Mutating a nanobody against a YlbF family regulator

A glycine, with no side chain to offer, sat among the bulky leucines of one helix in the binding site. The target was a YlbF family regulator from a Spirochaetota bacterium, and the binder a nanobody with three binding loops, CDR1 to CDR3. Every structure and effect described here was computed rather than measured.

Target sequence: MSDIEDIKQKAYELANSIAEHPVATRYFSLLQQMNEDEEALQLLSRLVEHGKKLNQKMESGEIDIENDPVSVELREALIEKPLVKEFVTAQNEYLGLIKEIMEILHHRLNP

Starting nanobody: QVQLVESGGGLVQAGDSLRLSCAASGRLSLFYAVAWFRQAPGKEREFVAAILLSDGSTYYADSVRGRFTISKDNAKNTVNLRMNSLKSEDTAIYYCAANYNELAIFLGKDEDNNYWGQGTQVTVSS

Modelled complex:
Amino acid sequence: MSDIEDIKQKAYELANSIAEHPVATRYFSLLQQMNEDEEALQLLSRLVEHGKKLNQKMESGEIDIENDPVSVELREALIEKPLVKEFVTAQNEYLGLIKEIMEILHHRLNP
Amino acid sequence: QVQLVESGGGLVQAGDSLRLSCAASGRLSLFYAVAWFRQAPGKEREFVAAILLSDGSTYYADSVRGRFTISKDNAKNTVNLRMNSLKSEDTAIYYCAANYNELAIFLGKDEDNNYWGQGTQVTVSS
């Protein structure tokens, strides 16, 4: 087996370990539940669209994000649809895991 | 789990300056955003300032704009809040918060979607 093929095999082993970690299994389980719930997907779409608008307004200094009427409405909708909140929370944890792993690789290779 | 720890609080007089620091057990630069919130006695926790770590953009509540400065110190692995021209109205417990997910912005005060420190007390006497 070439040195490159051995490196690829170790990469697959790492991916399997990540996939089995509770943070990842929770995230992918909630992702599946999201994909089966159109109301949840619509609420997520609203969050994404509003987030883009808020980032633009925050860069200009035009908005108080905590008191923005649409943000308040969306936070209230999240209380009524807990699956979406659970998904966003799990995604936050999963992204943290992936970023920490990527940092380990980057740091080891670029001292 | 990553841990956040605030420091630098204390008792000061109106007009004084203070510098708060937020340190993490892991690298702060991996977060999407780091923010400061504060909670005065009898009031709800409110946003103070934020920094987006991808591009360095900073944001401030109107009540602190021009007086407070949020910044990142990569060498010390901290996010700092320099507070100038302090007023009695700035008296509060100050909390550091961080998240990996841009969507968590909408969950702001929600403990489930940010990593939170335990807080540091700032008291401004007149």
């Amino acid at each position: 087996m070439s040195d490159i093929e051995d490196i690829k095999q170790k990469a697959y082993e790492l991916a399997n370990s990540i996939a089995e970690h509770p943070v990842a299994t929770r995230y992918f389980s909630l992702l599946q539940q999201m994909n089966e719930d159109e109301e949840a997907l619509q609420l997520l779409s609203r969050l994404v669209e509003h987030g883009k608008k808020l980032n633009q307004k925050m860069e200009s200094g035009e908005i108080d994000i905590e008191n923005d009427p649409v943000s308040v409405e969306l936070r209230e909708a999240l209380i009524e649809k807990p699956l979406v909140k659970e998904f966003v929370t799990a995604q936050n944890e999963y992204l943290g895991l992936i970023k920490e792993i990527m940092e380990i690789l980057h740091h080891r290779l670029n001292p | 789990q990553v841990q956040l720890v605030e420091s630098g609080g204390g008792l000061v007089q109106a007009g004084d300056s203070l510098r708060l620091s937020c340190a993490a057990s892991g690298r702060l630069s991996l977060f999407y955003a780091v923010a400061w919130f504060r909670q005065a006695p009898g009031k709800e926790r409110e946003f103070v300032a934020a920094i987006l770590l991808s591009d360095g953009s900073t944001y401030y509540a109107d009540s602190v704009r021009g007086r407070f400065t949020i910044s990142k110190d990569n060498a010390k692995n901290t996010v700092n809040l320099r507070m100038n021209s302090l007023k009695s109205e700035d008296t509060a417990i100050y909390y550091c918060a961080a998240n990996y997910n841009e969507l968590a912005i909408f969950l702001g005060k929600d403990e489930d979607n940010n990593y939170w420190g335990q807080g540091t007390q700032v008291t401004v006497s007149s």

Numbering runs sequentially along each chain, and residues belong to the nanobody unless marked as the target's. Each variant was made from the template, the best design up to that point.

Variant N99Y+F106K+D110W altered CDR3, where N99 grazed target N92, F106 lay against target L47, H50, G51 and L54, and D110 formed a salt bridge with target K85. It lowered predicted affinity. No reliable pose emerged, but putting a charge in a greasy patch while removing a salt bridge could explain the loss.

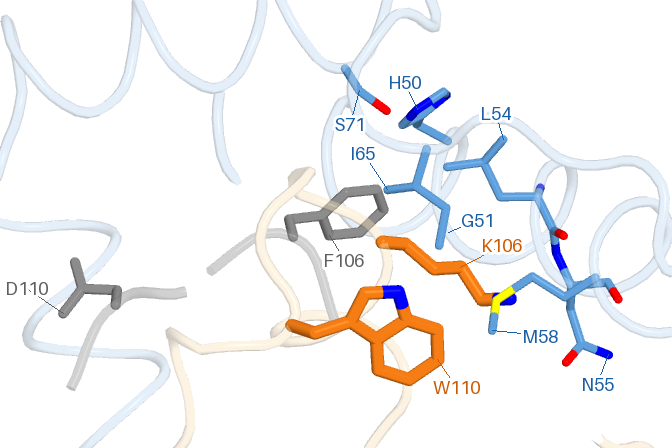
F106K+D110W is shown with target H50, G51 and L54, with old side chains gray, new ones orange and target residues blue. These views use one predicted model apiece and draw its polar contacts as dashes; the text goes by what most predictions agree on, which may be fewer bonds.

L52R+F106V replaced a CDR2 leucine without steady contacts and shrank the ring beside target G51. It strengthened predicted binding and became the template. R52 hydrogen-bonded to target N55 and paired with target E59, while V106 met target H50, S71 and L74 and bonded through its backbone to target R75. Either the complementary charge or an easier fit may have helped.

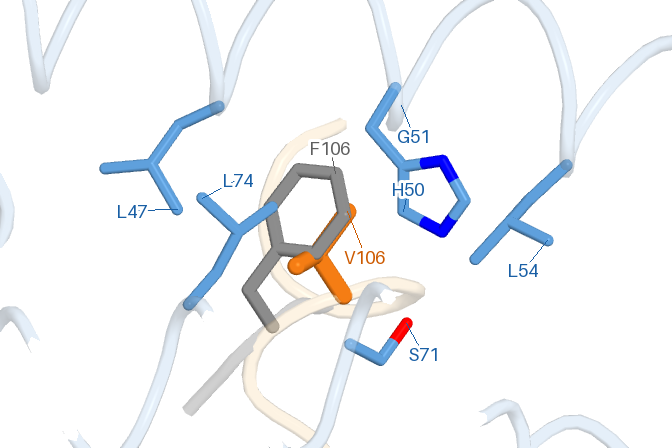
F106V is shown with target H50, S71 and L74.

L30S+R52S+V106F changed both new residues, along with CDR1's L30, which rested on target E100 and E103. The result was a large predicted affinity loss, with no dependable pose. The serines probably gave up packing and the salt bridge, though the restored ring may have contributed.

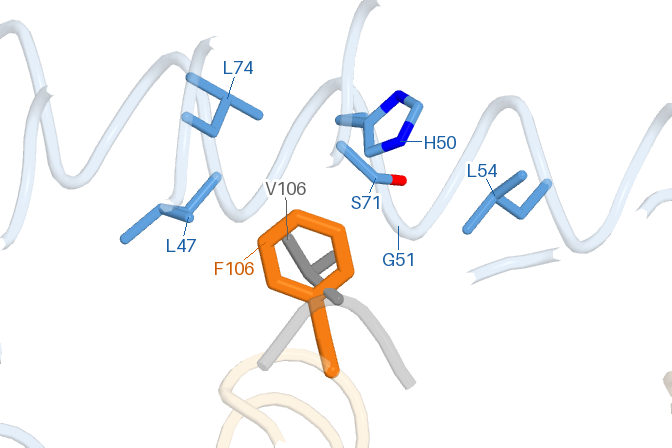
V106F is shown with target L47, H50 and L54.

N99Q+Y100S+D110E lengthened the side chains facing target N92 and K85 and removed a CDR3 ring lying across target N92, G96 and K99. The modelled interface bound far worse and could not be placed reliably. Losing the ring was a plausible cause, since flat aromatics fit well over helical glycines.

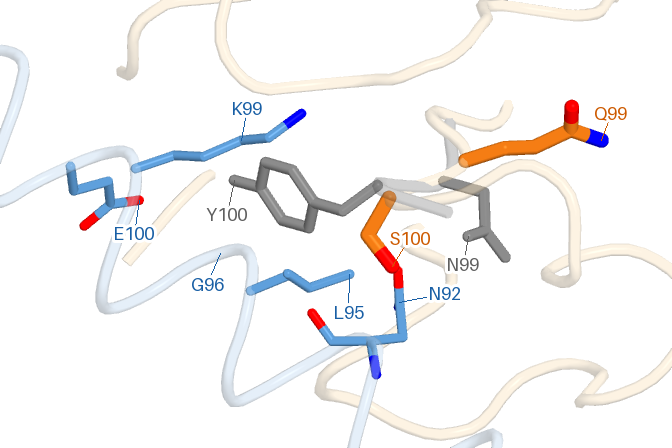
Y100S+N99Q, laid onto the template's pose, is shown with target N92, G96 and K99.

I105F+V106G enlarged a CDR3 isoleucine touching target L54, N55 and I65 and stripped the neighbouring valine's side chain. The predicted outcome was a large loss, and the pose was uncertain. The ring may have crowded the patch, or glycine may have loosened the loop.

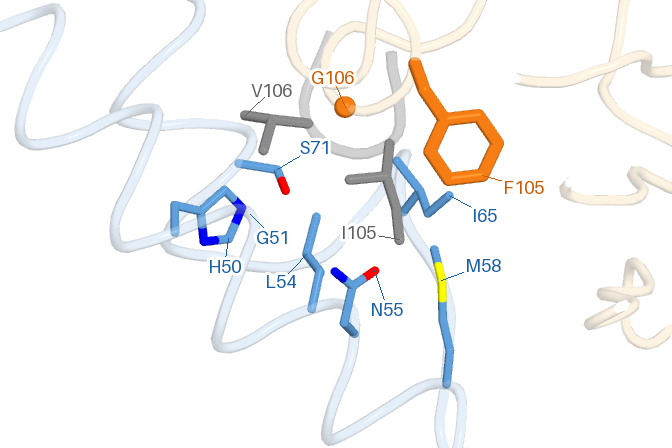
I105F+V106G is shown with target L54, N55 and I65.

L30S+V106L shortened the leucine on target E100 and E103 and extended the valine on target H50, S71 and L74. Computed binding was far weaker than the template's, with no trustworthy pose. Both L30S variants also enlarged residue 106, so the two effects could not be separated.

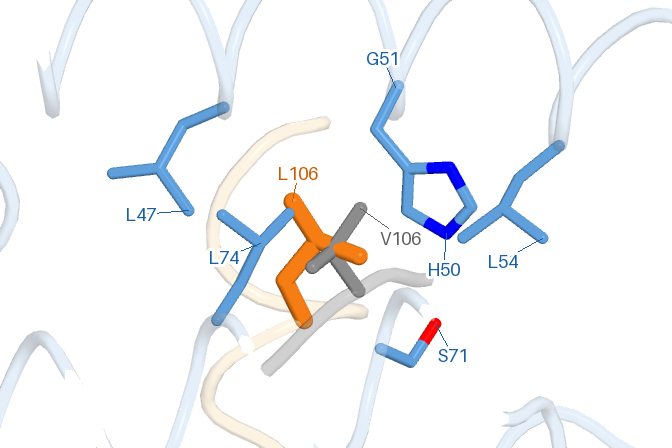
V106L is shown with target H50, S71 and L74.

Y59Q+N113G replaced a CDR2 tyrosine against target M58 and I65 and a CDR3 asparagine hydrogen-bonded to target T89. Predicted affinity stayed near baseline, and the template was retained. Q59 kept the tyrosine's partners and reached target I63, while G113 lost the hydrogen bond. Neither original side chain appeared essential.

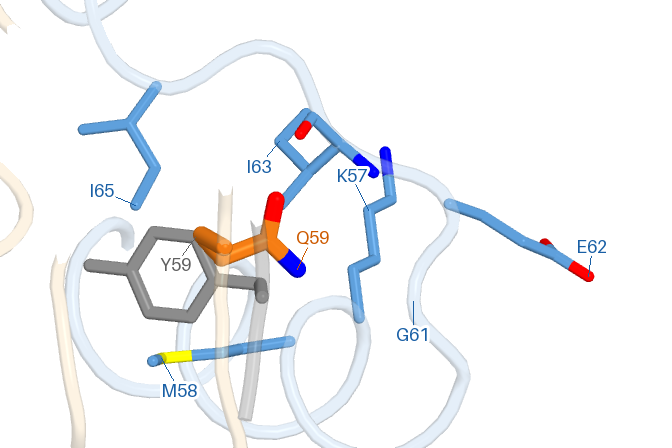
Y59Q is shown with target M58, I63 and I65.

Y100T+V106Y+N113Y removed the ring over target G96 and added rings at positions touching target H50 and T89. It greatly weakened predicted binding. Without a credible pose, lost packing and new crowding remained only possible explanations.

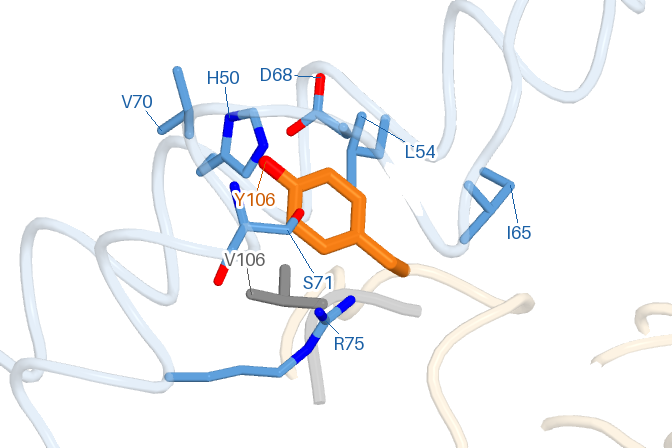
V106Y, laid onto the template's pose, is shown with target H50, L54 and S71.

D55E+N99S+L103F changed a CDR2 aspartate near the like-charged target E59, the asparagine grazing target N92, and a CDR3 leucine against target L47, V48 and V88. It brought a predicted affinity gain and became the template. E55 had no steady contact, S99 hydrogen-bonded to target N92, and F103 additionally reached target L44. Fuller hydrophobic packing, the new bond or reduced repulsion could each have contributed.

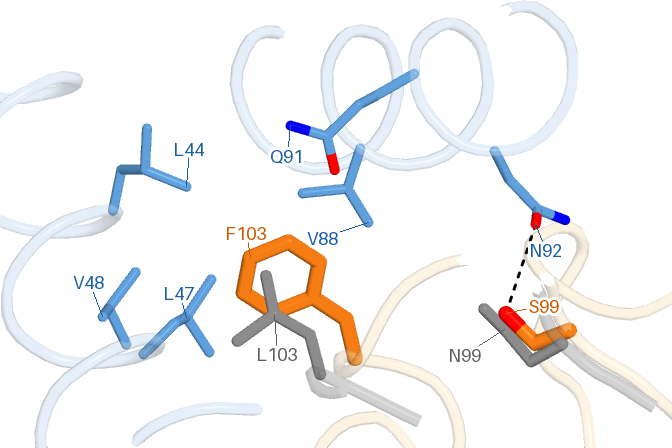
L103F+N99S is shown with target L44, V88 and N92.

S99N+G108L+N114Y reverted the serine bonded to target N92 and enlarged two CDR3 residues, G108 skimming target E66 and R75, and N114 skimming target N92. The modelled interface bound worse. L108 met target I65 and Y114 found no steady partner, while residue 99 lost its hydrogen bond and N101 its bond to target Q91. Those polar losses may have outweighed the added packing.

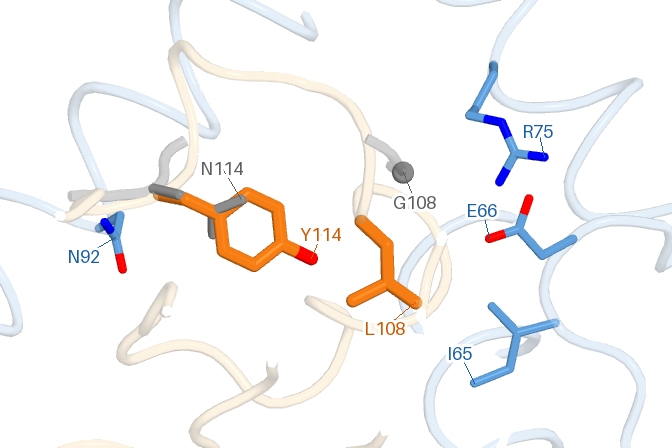
G108L+N114Y is shown with target I65, E66, R75 and N92.

E55D+Y59G shortened a glutamate without steady contacts and removed the tyrosine, which then touched target M58 and bonded to the backbone of target I63 and I65. The predicted outcome was an improvement, and both mutations were carried forward. D55 again approached target E59 and G59 made little contact, so local contacts did not explain the gain. I105 and V106 both picked up target L54, hinting that CDR3 had resettled.

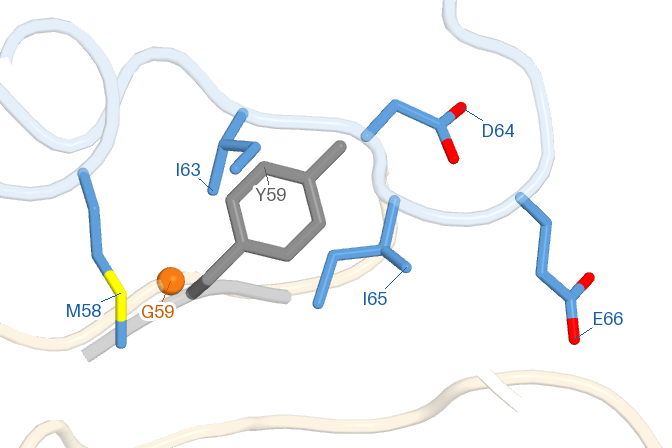
Y59G is shown with target M58, I63 and I65.

G108I+E111P+N114Y changed peripheral CDR3 residues: G108 brushed target I65 and R75, E111 had no steady partner, and N114 brushed target N92. Computed binding was stronger, making this the template. The new side chains scarcely met the target, but V106 shifted onto target L47 and G51. Replacing glycine and introducing proline may have stiffened the loop in a useful shape.

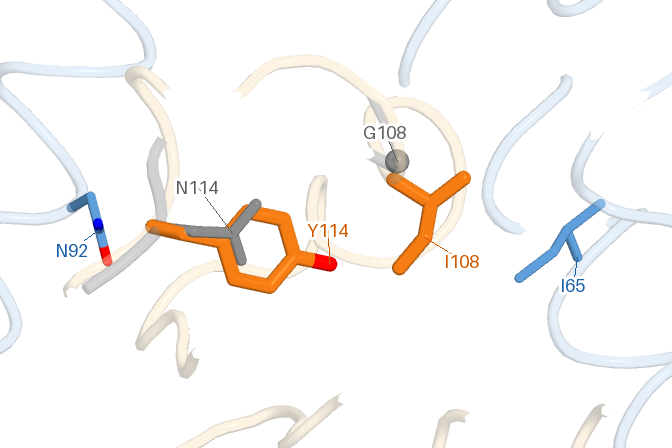
G108I+N114Y is shown with target I65 and N92.

L30D+F103I+D112F replaced the leucine along target K99, E100 and E103, the ring reaching target L44, and a CDR3 aspartate paired with target K85. It sharply lowered predicted affinity. D30 faced the like-charged target E103, I103 fell short of target L44, and F112 traded the salt bridge for packing against target L78, K85 and V88. Any of these could have hurt.

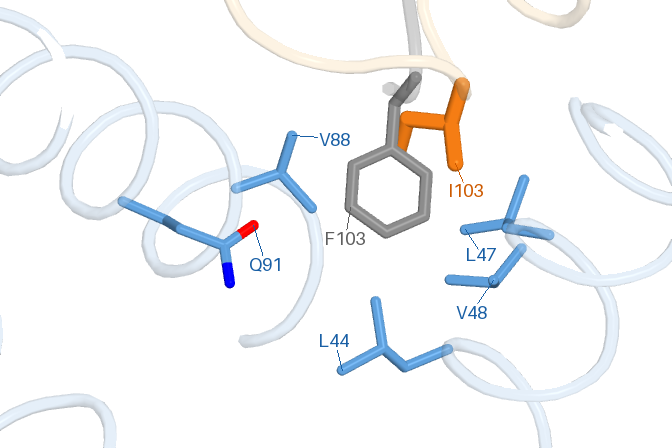
F103I is shown with target L44, L47, V48 and V88.

Y100T+D112E removed the tyrosine that covered target L95 and G96 and bonded to target E100, and lengthened the acid at target K85. It weakened predicted binding severely. E112 kept the salt bridge and T100 made hydrogen bonds to target N92, leaving the missing tyrosine as the likelier cause.

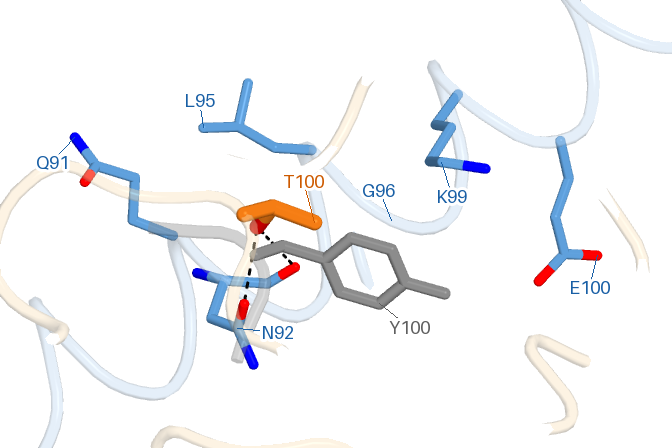
Y100T is shown with target N92, L95, G96 and E100.

R27S+N101D+E102N changed a CDR1 arginine paired with target E103, the asparagine bonded to target Q91 and the backbone of target V88, and a glutamate grazing target V48 and N55. Predicted affinity fell. The salt bridge and both bonds disappeared, which probably mattered; unlike asparagine, a charged aspartate side chain cannot donate a hydrogen bond.

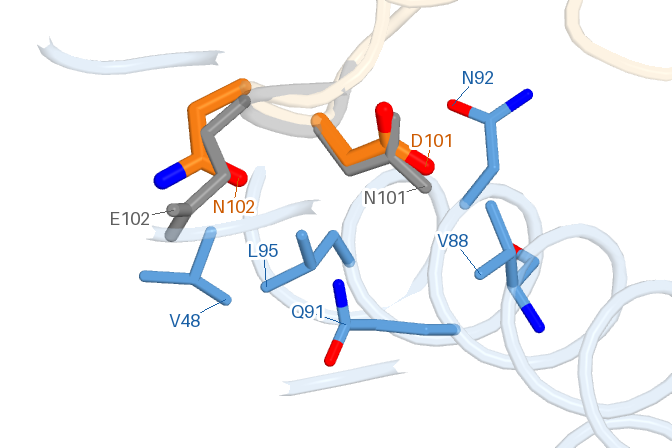
N101D+E102N is shown with target V88, Q91 and N92.

S99W+F103R replaced the serine bonded to target N92 and the ring among target L44, L47, V48 and V88. The modelled interface bound far worse, with no convincing pose. Tryptophan was perhaps too bulky, and arginine would be costly to bury among hydrocarbons.

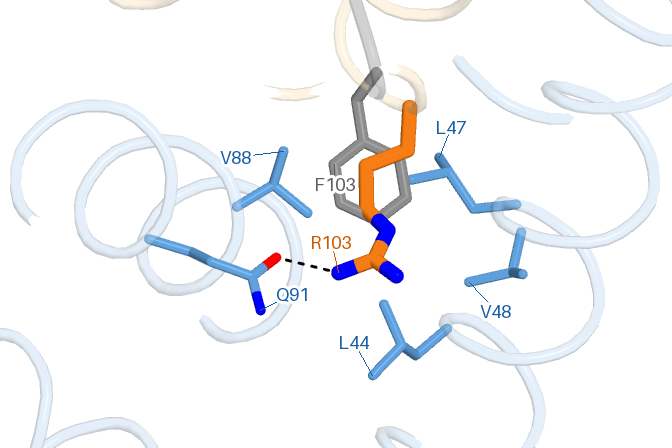
F103R is shown with target L44, L47, V48 and V88.

L30T+L107W+Y115D changed the leucine along target K99, E100 and E103, a CDR3 leucine on target L78, and a tyrosine skimming target N92 and E93. The predicted outcome was a large loss. T30 retained only target E103, W107 moved to target L47 and L74, and D115 had no steady contact. V106 lost target L47 and G51, suggesting that the tryptophan had displaced it.

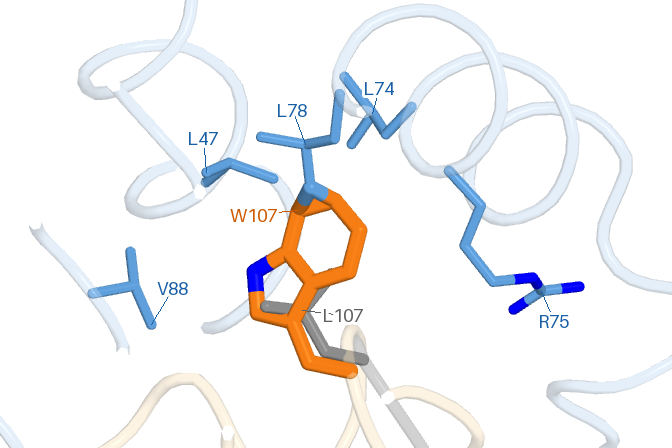
L107W is shown with target L47, L74 and L78.

Y32D+F103L+V106F altered a CDR1 tyrosine bonded to target N55, the ring reaching target L44, and the valine over target G51. Computed binding was far weaker than the template's. D32 paired with target K99, but L103 held only target V48 and F106 moved to target M58 and I65. The loop's hydrophobic residues had apparently slipped out of place.

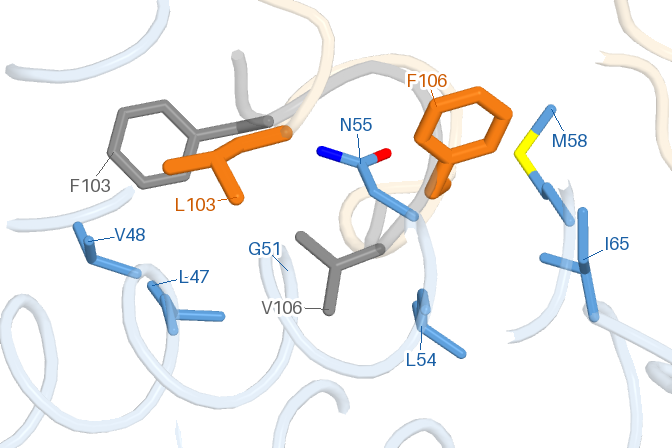
V106F+F103L is shown with target V48, G51, M58 and I65.

The best design overall carried L52R+Y59G+N99S+L103F+F106V+G108I+E111P+N114Y and was predicted to bind far better than the starting nanobody.

Final sequence: QVQLVESGGGLVQAGDSLRLSCAASGRLSLFYAVAWFRQAPGKEREFVAAIRLSDGSTGYADSVRGRFTISKDNAKNTVNLRMNSLKSEDTAIYYCAASYNEFAIVLIKDPDNYYWGQGTQVTVSS

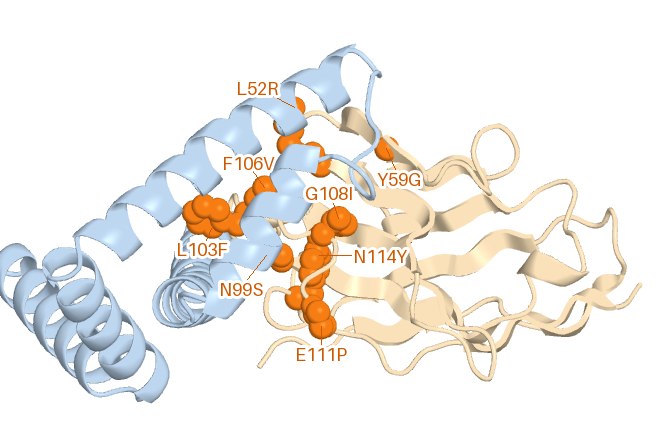
The final complex is shown with the target pale blue, the binder pale orange and side chains differing from the start as orange spheres.

Because mutations always came in groups, the preference at each position is an inference. The predictions favored a hydrophobic CDR3 core: phenylalanine at 103 among target L44, L47, V48 and V88, a compact valine at 106 over target G51, isoleucine at 105 on target L54, M58 and I65, and leucine at 107 on target L78. Nearby, they favored tyrosine at 100 over target G96, leucine at 30 along target K99, E100 and E103, and small hydrogen-bond donors, S99 and N101, facing target N92 and Q91.

Around that core, the predictions favored complementary charges: R52 with target E59, R27 with target E103, and D110 and D112 with target K85. Position 59 needed no large side chain. They disfavored variants with charge at 103 or 106, bulk at 99, aromatic rings at 105 to 107, small polar residues at 30 or 100, or an acid at 101.